The target is a nucleotidyltransferase family protein from Lactobacillales.

Target sequence: MDEEQLKTLLLANEPISRILTIIRDLKLSDAWLCAGTLRNFIWNYLSGKPAFDKETDIDVVFFDQTISYEKTLRIEKELQAAYPAYQWELKNQIYMHVHSPNTEPYHNSCDAIAKYPEKCTALAARINDKGKLELFLPYGLEDIVQFKVAPTPHFLADEERMRVYQQRLLKKHWQNKWPQLQFLKGD

Starting binder: MTAYEEFLAVFYNPDKSPDESMEMLEKVADEGTKEEFLKALKIFSSYSEAVLGYFAKKIEKAYKKVMSQ

The two are predicted to dock like this:
């Protein structure tokens, strides 16, 4: 699987293409479908399973200093009410850096995504203003297509962030769904 | 696992929300020591003023509960 194949698969999947359109139409600043939604889609597809799992979280991020936490919650609840088939999770990235130890405020959504715990989680997609699918793949697709779980450089660079990475892996039951996963401690 | 340790595991998890972190801070207020609560509150206070303002009443209630013991 390369980048063009991934774009084709995402656009051909009716739930995903609908979700991408909904996110575009929210008109939130710097908004992306990201993380587990795309990671699980790819691993399911490569495992011979239905690519979209309706039980998956729909991870949506945006970046806007003018939108309060309360307004973010209201937008999320409106999404849940309007499209109850999907498990929406909406996060404004201006406040999420504190969830990763010793992390400075993010500059934009792509900065936040590139600093997620795992390379396989650090990816995103959106429909741009020209109606074309745009991918953000700071670490490419090599690790995710090989079923490798490894920390991002941001997590690898800090001992406290690496403890979070390791605790996440212990609490996730990814090998129940994808037994071929290979967990790496930092390459 | 102590309530304080659970707070750390929830707070330092990018998958969790500020609401989930606030719930764990309340659990530390109920079940932890005064010292553990003050440490957790310091960590929780790293959120921006806008986020902290949203939780202001819950934070005040938890703080008063712990300080009255």
């Amino acid at each position: 699987m390369d980048e063009e194949q991934l774009k084709t698969l995402l656009l051909a999947n009716e739930p995903i293409s609908r979700i991408l359109t909904i996110i575009r139409d929210l008109k939130l600043s710097d908004a992306w479908l990201c993380a587990g939604t795309l990671r699980n889609f790819i691993w399911n597809y490569l495992s011979g399973k239905p690519a979209f799992d309706k039980e998956t979280d729909i991870d949506v991020v945006f970046f806007d200093q003018t939108i309060s936490y309360e307004k973010t919650l209201r937008i999320e609840k409106e999404l849940q009410a309007a499209y109850p088939a999907y498990q929406w999770e909406l996060k404004n990235q201006i406040y999420m850096h504190v969830h990763s130890p010793n992390t400075e405020p993010y500059h934009n959504s792509c900065d936040a995504i590139a600093k997620y715990p795992e390379k396989c989680t650090a990816l995103a997609a959106r429909i741009n203003d020209k109606g074309k699918l745009e991918l953000f793949l700071p670490y490419g697709l090599e690790d995710i297509v090989q079923f490798k779980v490894a920390p991002t450089p941001h997590f690898l660079a800090d001992e406290e962030r690496m403890r979070v990475y390791q605790q996440r892996l212990l609490k996730k039951h990814w090998q129940n769904k994808w037994p071929q996963l290979q967990f790496l401690k930092g390459d | 696992m102590t309530a304080y340790e659970e707070f750390l595991a929830v707070f330092y998890n990018p998958d969790k929300s500020p609401d989930e972190s606030m719930e764990m801070l309340e659990k530390v207020a109920d079940e932890g020591t005064k010292e553990e609560f003050l440490k957790a509150l310091k960590i929780f206070s790293s959120y921006s003023e806008a986020v902290l303002g949203y939780f202001a009443k819950k934070i005040e209630k938890a703080y008063k509960k712990v300080m009255s013991q």

All structures and effects described here were computed, and none was measured in an experiment.

## Variant 1: D15Q + F55W

The binder's loop residue Asp15 formed salt bridges with the target's Arg168 and Lys172, and its backbone hydrogen-bonded to Lys91. Phe55, in binder helix 4, rested against the target's Tyr69. The variant was predicted to bind far worse, and the starting design remained the incumbent, the best design so far. No reliable complex emerged. The lost charge, the bulkier ring or both could have been responsible.

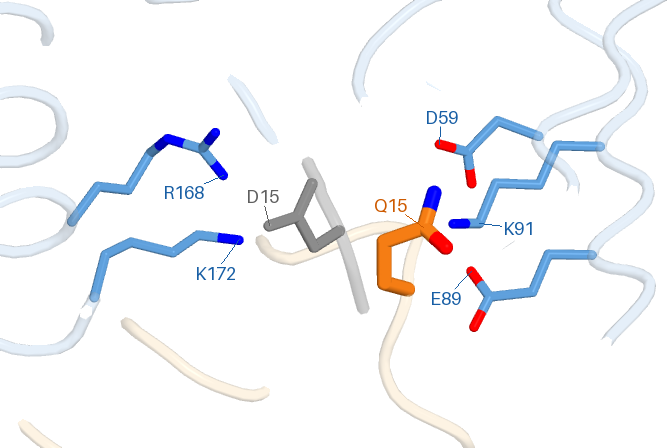
D15Q laid onto the earlier pose, with the old side chain gray, the new one orange and target residues, including Lys91, Arg168 and Lys172, blue. In every panel, a dashed line is a polar contact in that particular model; a bond that most other predictions lack is treated as absent in the text.

## Variant 2: D19N

Asp19, in binder helix 2, lay against the target's Tyr69 and hydrogen-bonded to it through both backbone and side chain. By the model, the variant was far less likely to bind, and it was dropped. Its placement was uncertain. Asparagine is nearly the same size as aspartate, so the charge or hydrogen-bonding pattern probably mattered.

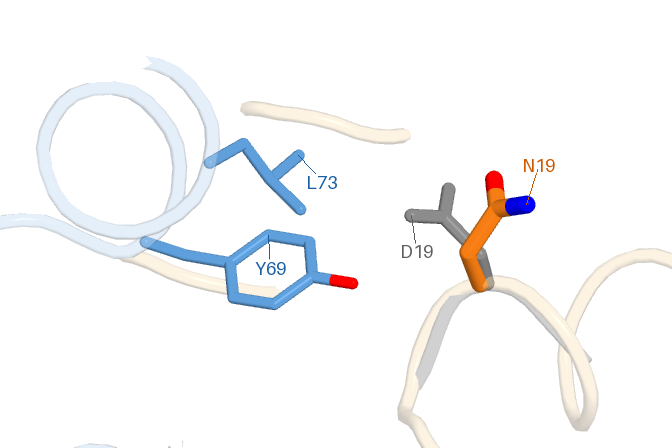
D19N with the target's Tyr69 and Leu73.

## Variant 3: V51S

Val51, in binder helix 4, sat against the target's Tyr95. The mutation was predicted to impair binding severely and was discarded. Ser51 only grazed Tyr69. Binder residues Phe11 and Pro14 gained backbone hydrogen bonds to the target, while Asn13 and Asp15 lost hydrogen bonds. A small polar side chain probably could not replace the nonpolar support against Tyr95.

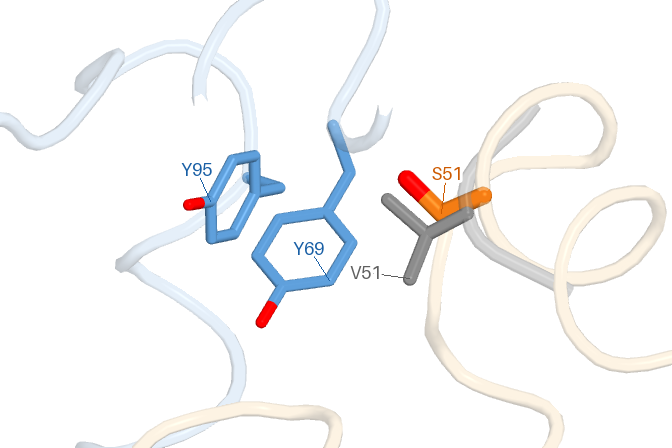
V51S with the target's Tyr69 and Tyr95.

## Variant 4: Y12E

The binder's loop residue Tyr12 leaned on the target's Pro101. Glutamate was predicted to be very harmful, so tyrosine stayed. The model found no convincing pose. Aromatic rings stack well against proline, and a flexible, charged side chain was probably a poor substitute.

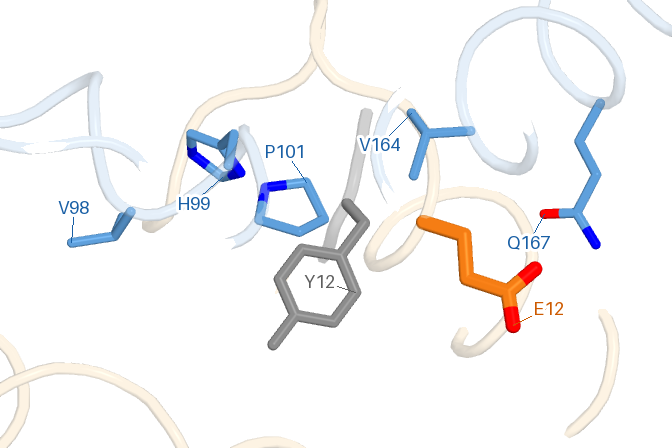
Y12E with target residues including Val98, His99 and Pro101.

## Variant 5: P14K + Y47L

The binder's Pro14 touched the target's Pro117. Tyr47, in another binder loop, covered the target's Val98 and His99 and hydrogen-bonded to the histidine. The pair was predicted to impair binding greatly, leaving the incumbent in place. No dependable structure resulted. Lysine may have loosened the loop, and leucine lacks tyrosine's hydroxyl, but their effects could not be separated.

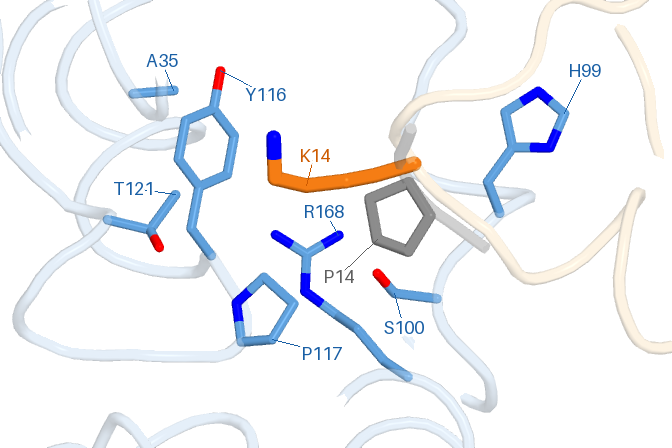
P14K with target residues including His99, Pro117 and Arg168.

## Variant 6: A9D + P14I + K61E

In the binder, Ala9 of helix 1 brushed the target's Lys171, Pro14 met its Pro117, and Lys61 of helix 4 had no lasting contact. This variant was predicted to bind much worse and was set aside. It could not be placed with confidence. Both variants lacking Pro14 had fared badly, suggesting a role for its rigid ring, though each carried other mutations.

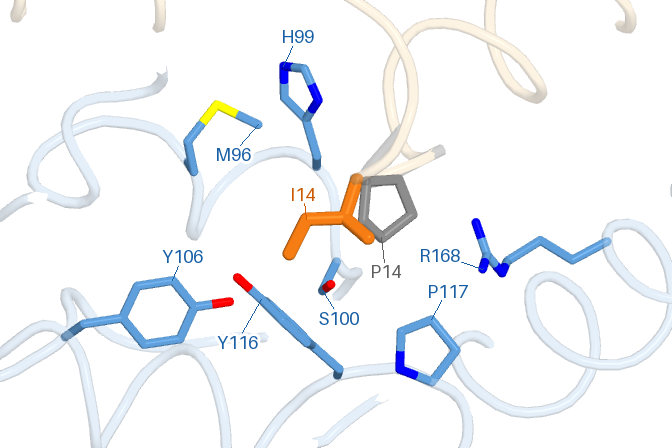
P14I laid onto the earlier pose, with target residues including His99, Tyr116 and Pro117.

## Variant 7: K16Y

The binder's loop residue Lys16 hydrogen-bonded through its backbone to the target's His99. Tyrosine was predicted to improve binding, and this variant became the incumbent. The backbone bond persisted, and the binder's Asn13 now also nestled against the target's Arg168. Tyr16 made no steady side-chain contact, so the benefit may have come from shaping the loop or removing a positive charge near a basic patch of the target.

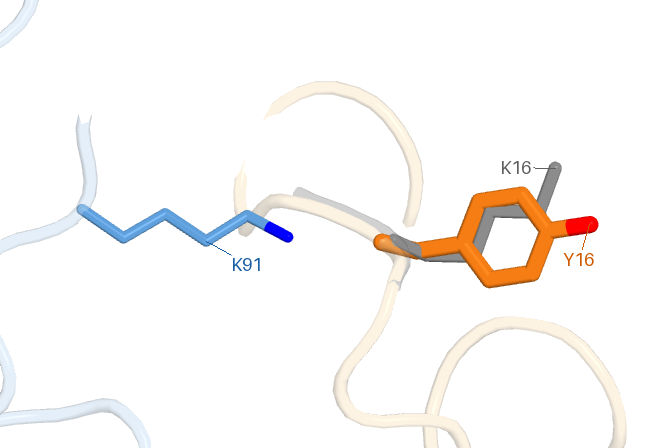
K16Y with the target's Lys91.

## Variant 8: M1D + S46K

Met1, at the binder's N-terminus, lightly touched the target's Gln167, and Ser46, in helix 3, met its Val98. The model rated the variant more likely to bind, and both mutations were carried forward. Asp1 formed a salt bridge with the target's Lys171, while Lys46 kept the Val98 contact. The charge pair or lysine's longer hydrocarbon stem could have helped, but neither mutation was tested alone.

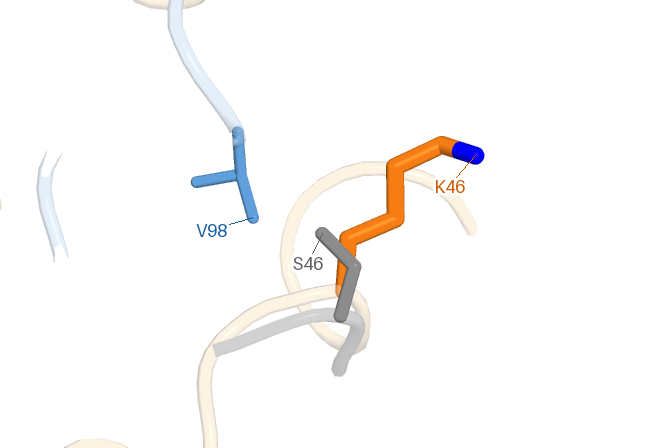
S46K with the target's Val98.

## Variant 9: A9E

In the incumbent, the binder's Ala9 rested against the target's Lys171. Glutamate was predicted to be harmless but brought no gain, so alanine stayed. Glu9 touched and hydrogen-bonded to the target's Gln167 instead of pairing with Lys171. One contact had apparently been traded for another of similar worth.

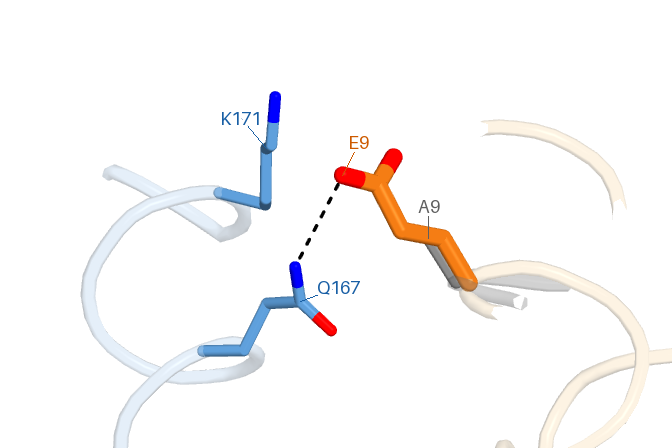
A9E with the target's Gln167 and Lys171.

## Variant 10: V10E + Y12F

Val10, in binder helix 1, skimmed the target's His99, while Tyr12 lay against its Pro101. The variant was much less likely to bind, by the model, and was rejected. Glu10 formed a salt bridge with the target's Lys171, Phe12 touched His99 and Pro101, and the binder's Phe11 also met His99. However, the binder's Asn13 and Tyr16 lost backbone hydrogen bonds to His99, and Asn13 no longer nestled against Arg168. The new contacts probably could not offset the disturbed loop, whichever mutation moved it.

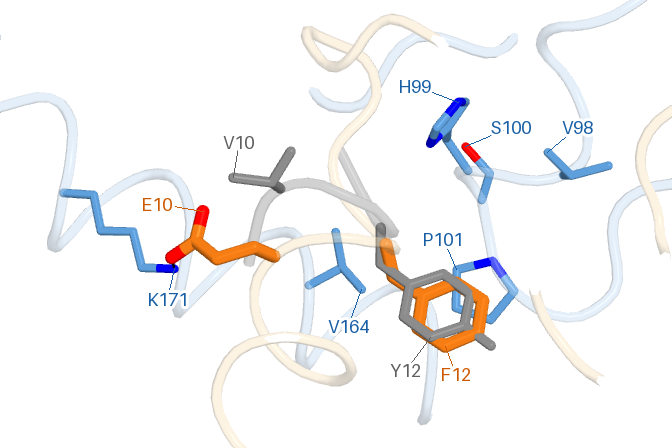
V10E + Y12F with target residues including His99, Pro101 and Lys171.

## Variant 11: F11R

Phe11, in binder helix 1, covered the target's Val98 and hydrogen-bonded through its backbone to His99. Arginine was predicted to be strongly harmful and was not kept. Arg11 still touched Val98 and bonded to its backbone, but the His99 bond disappeared, as did the contact between the binder's Lys46 and Val98. The exposed valine seemed better served by a nonpolar ring.

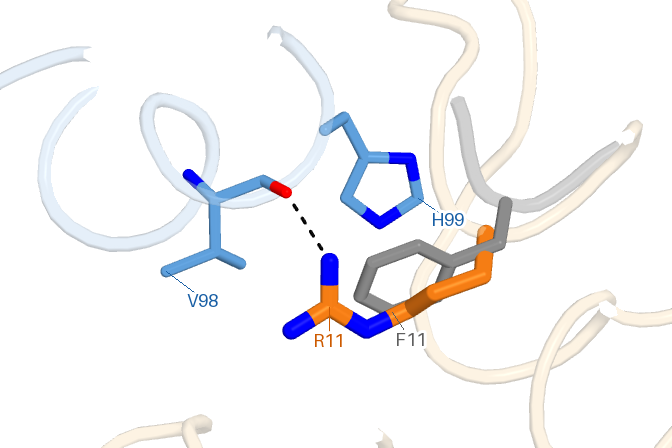
F11R with the target's Val98 and His99.

## Variant 12: Y16F

The binder's Tyr16 engaged the target's His99 through its backbone. Phenylalanine left predicted binding about the same, and the incumbent kept tyrosine. Phe16 made the same hydrogen bond. The hydroxyl therefore seemed dispensable, with either ring serving in place of the original lysine.

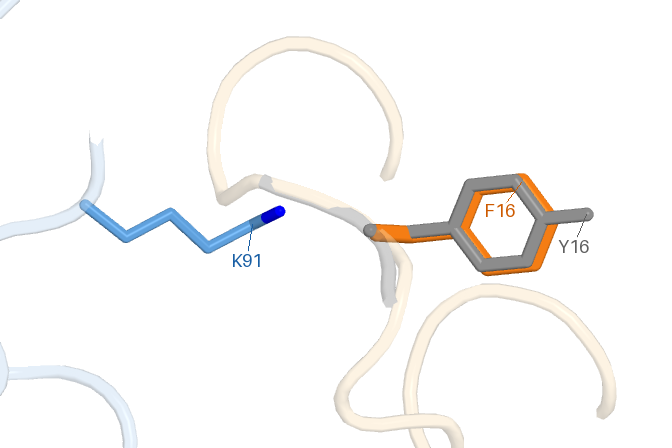
Y16F with the target's Lys91.

## Variant 13: F55V

The binder's Phe55 lay against the target's Tyr69. With valine the design was predicted to bind far worse, so phenylalanine remained. The model gave no trustworthy arrangement. Valine is also nonpolar, but was probably too short to replace the contact between rings. The larger tryptophan had been tried only alongside D15Q, leaving the upper size limit unknown.

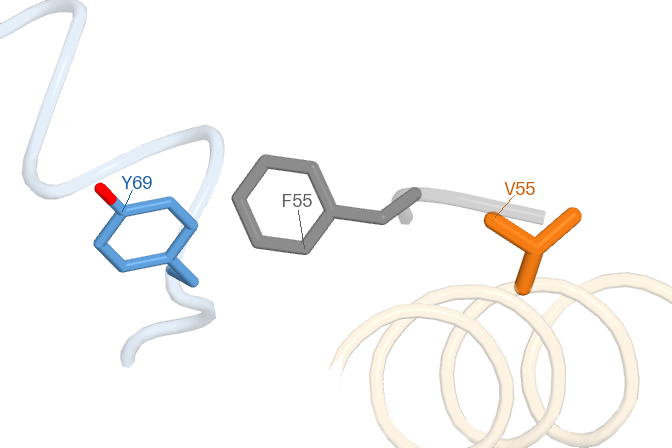
F55V laid onto the earlier pose, with the target's Tyr69.

## Variant 14: A9V + N13D + A50D

The binder's Ala9 touched the target's Lys171. Its loop residue Asn13 hydrogen-bonded to His99 through the backbone and both touched and bonded to Arg168, while Ala50, in helix 4, had no persistent partner. Together the mutations were predicted to be helpful, giving a new incumbent.

Val9 stayed against Lys171. Asp13 preserved the His99 bonds and formed a salt bridge with Arg168. Asp50 met the target's Ser68 and hydrogen-bonded to the backbone of Tyr69, which the binder's Val51 now also touched. Both aspartates offered plausible gains, but no single mutation could be credited.

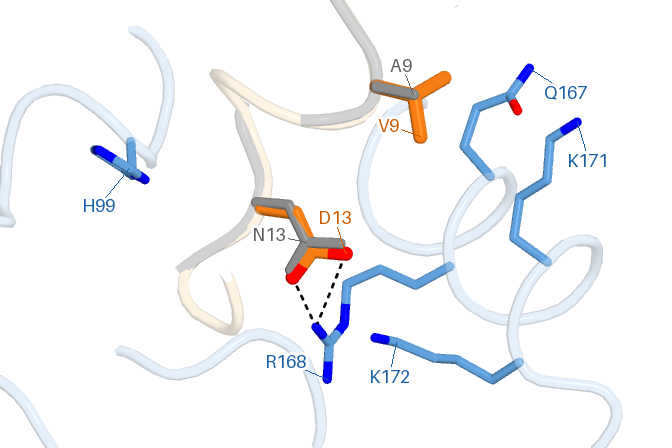
A9V + N13D with target residues including His99, Arg168 and Lys171.

## Variant 15: D13Q + D50R

The binder's Asp13 linked the target's His99 and Arg168, and Asp50 engaged its Ser68 and Tyr69. Replacing both was predicted to impair binding sharply, and the incumbent stood. Gln13 touched Arg168 without the salt bridge or the His99 bonds, and Arg50 bonded instead to the backbone of the target's Gln65. The binder's Tyr16 also lost its His99 bond, although Tyr12 and Asp19 gained contacts. The longer, nonacidic side chains probably disrupted the fit at one or both sites.

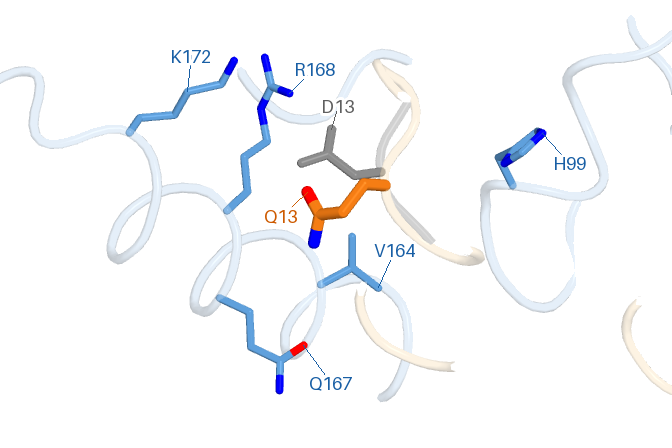
D13Q with target residues including His99, Arg168 and Lys172.

## What the target wants

The best design was variant 14, carrying M1D + A9V + N13D + K16Y + S46K + A50D. It was predicted to bind far better than the start, with a confidently modelled interface, although Asp1 no longer made a steady contact.

Final binder: DTAYEEFLVVFYDPDYSPDESMEMLEKVADEGTKEEFLKALKIFSKYSEDVLGYFAKKIEKAYKKVMSQ

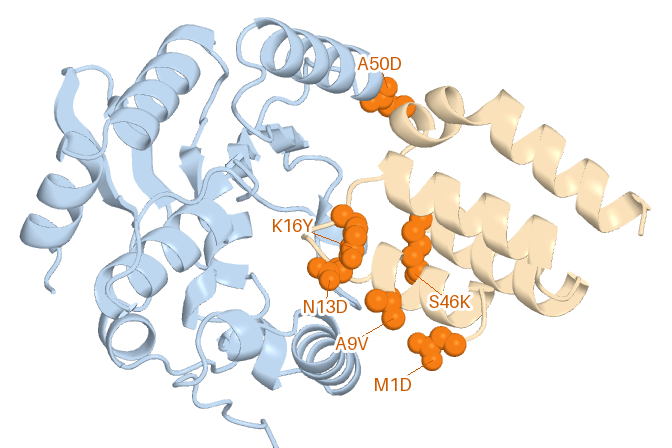
The final complex, with the target pale blue, the binder pale orange and side chains that differ from the start as orange spheres.

The predictions favored a binder loop whose backbone bonded to the target's His99, with aspartates at positions 13 and 15 facing the target's Arg168 and Lys172, and an aromatic residue at 16. Around it, the binder's Phe11, Lys46 and Tyr47 covered the target's Val98, while Tyr12 and Pro14 met its Pro101 and Pro117. Position 9 tolerated varied side chains.

At the target's Tyr69 and Tyr95, the predictions favored nonpolar or aromatic cover from the binder's Val51 and Phe55, with aspartates at 19 and 50 nearby. The binder's Pro18 and Tyr54 also lined this patch but were never varied.

The predictions disfavored charged replacements for the rings at binder positions 11 and 12, smaller side chains at 51 and 55, and asparagine at 19. Evidence for Asp13, Pro14, Asp15, Tyr47 and Asp50 was less direct, since they changed only in combinations. Even a variant with a new salt bridge fared poorly in the model when backbone bonds to the target's His99 were lost.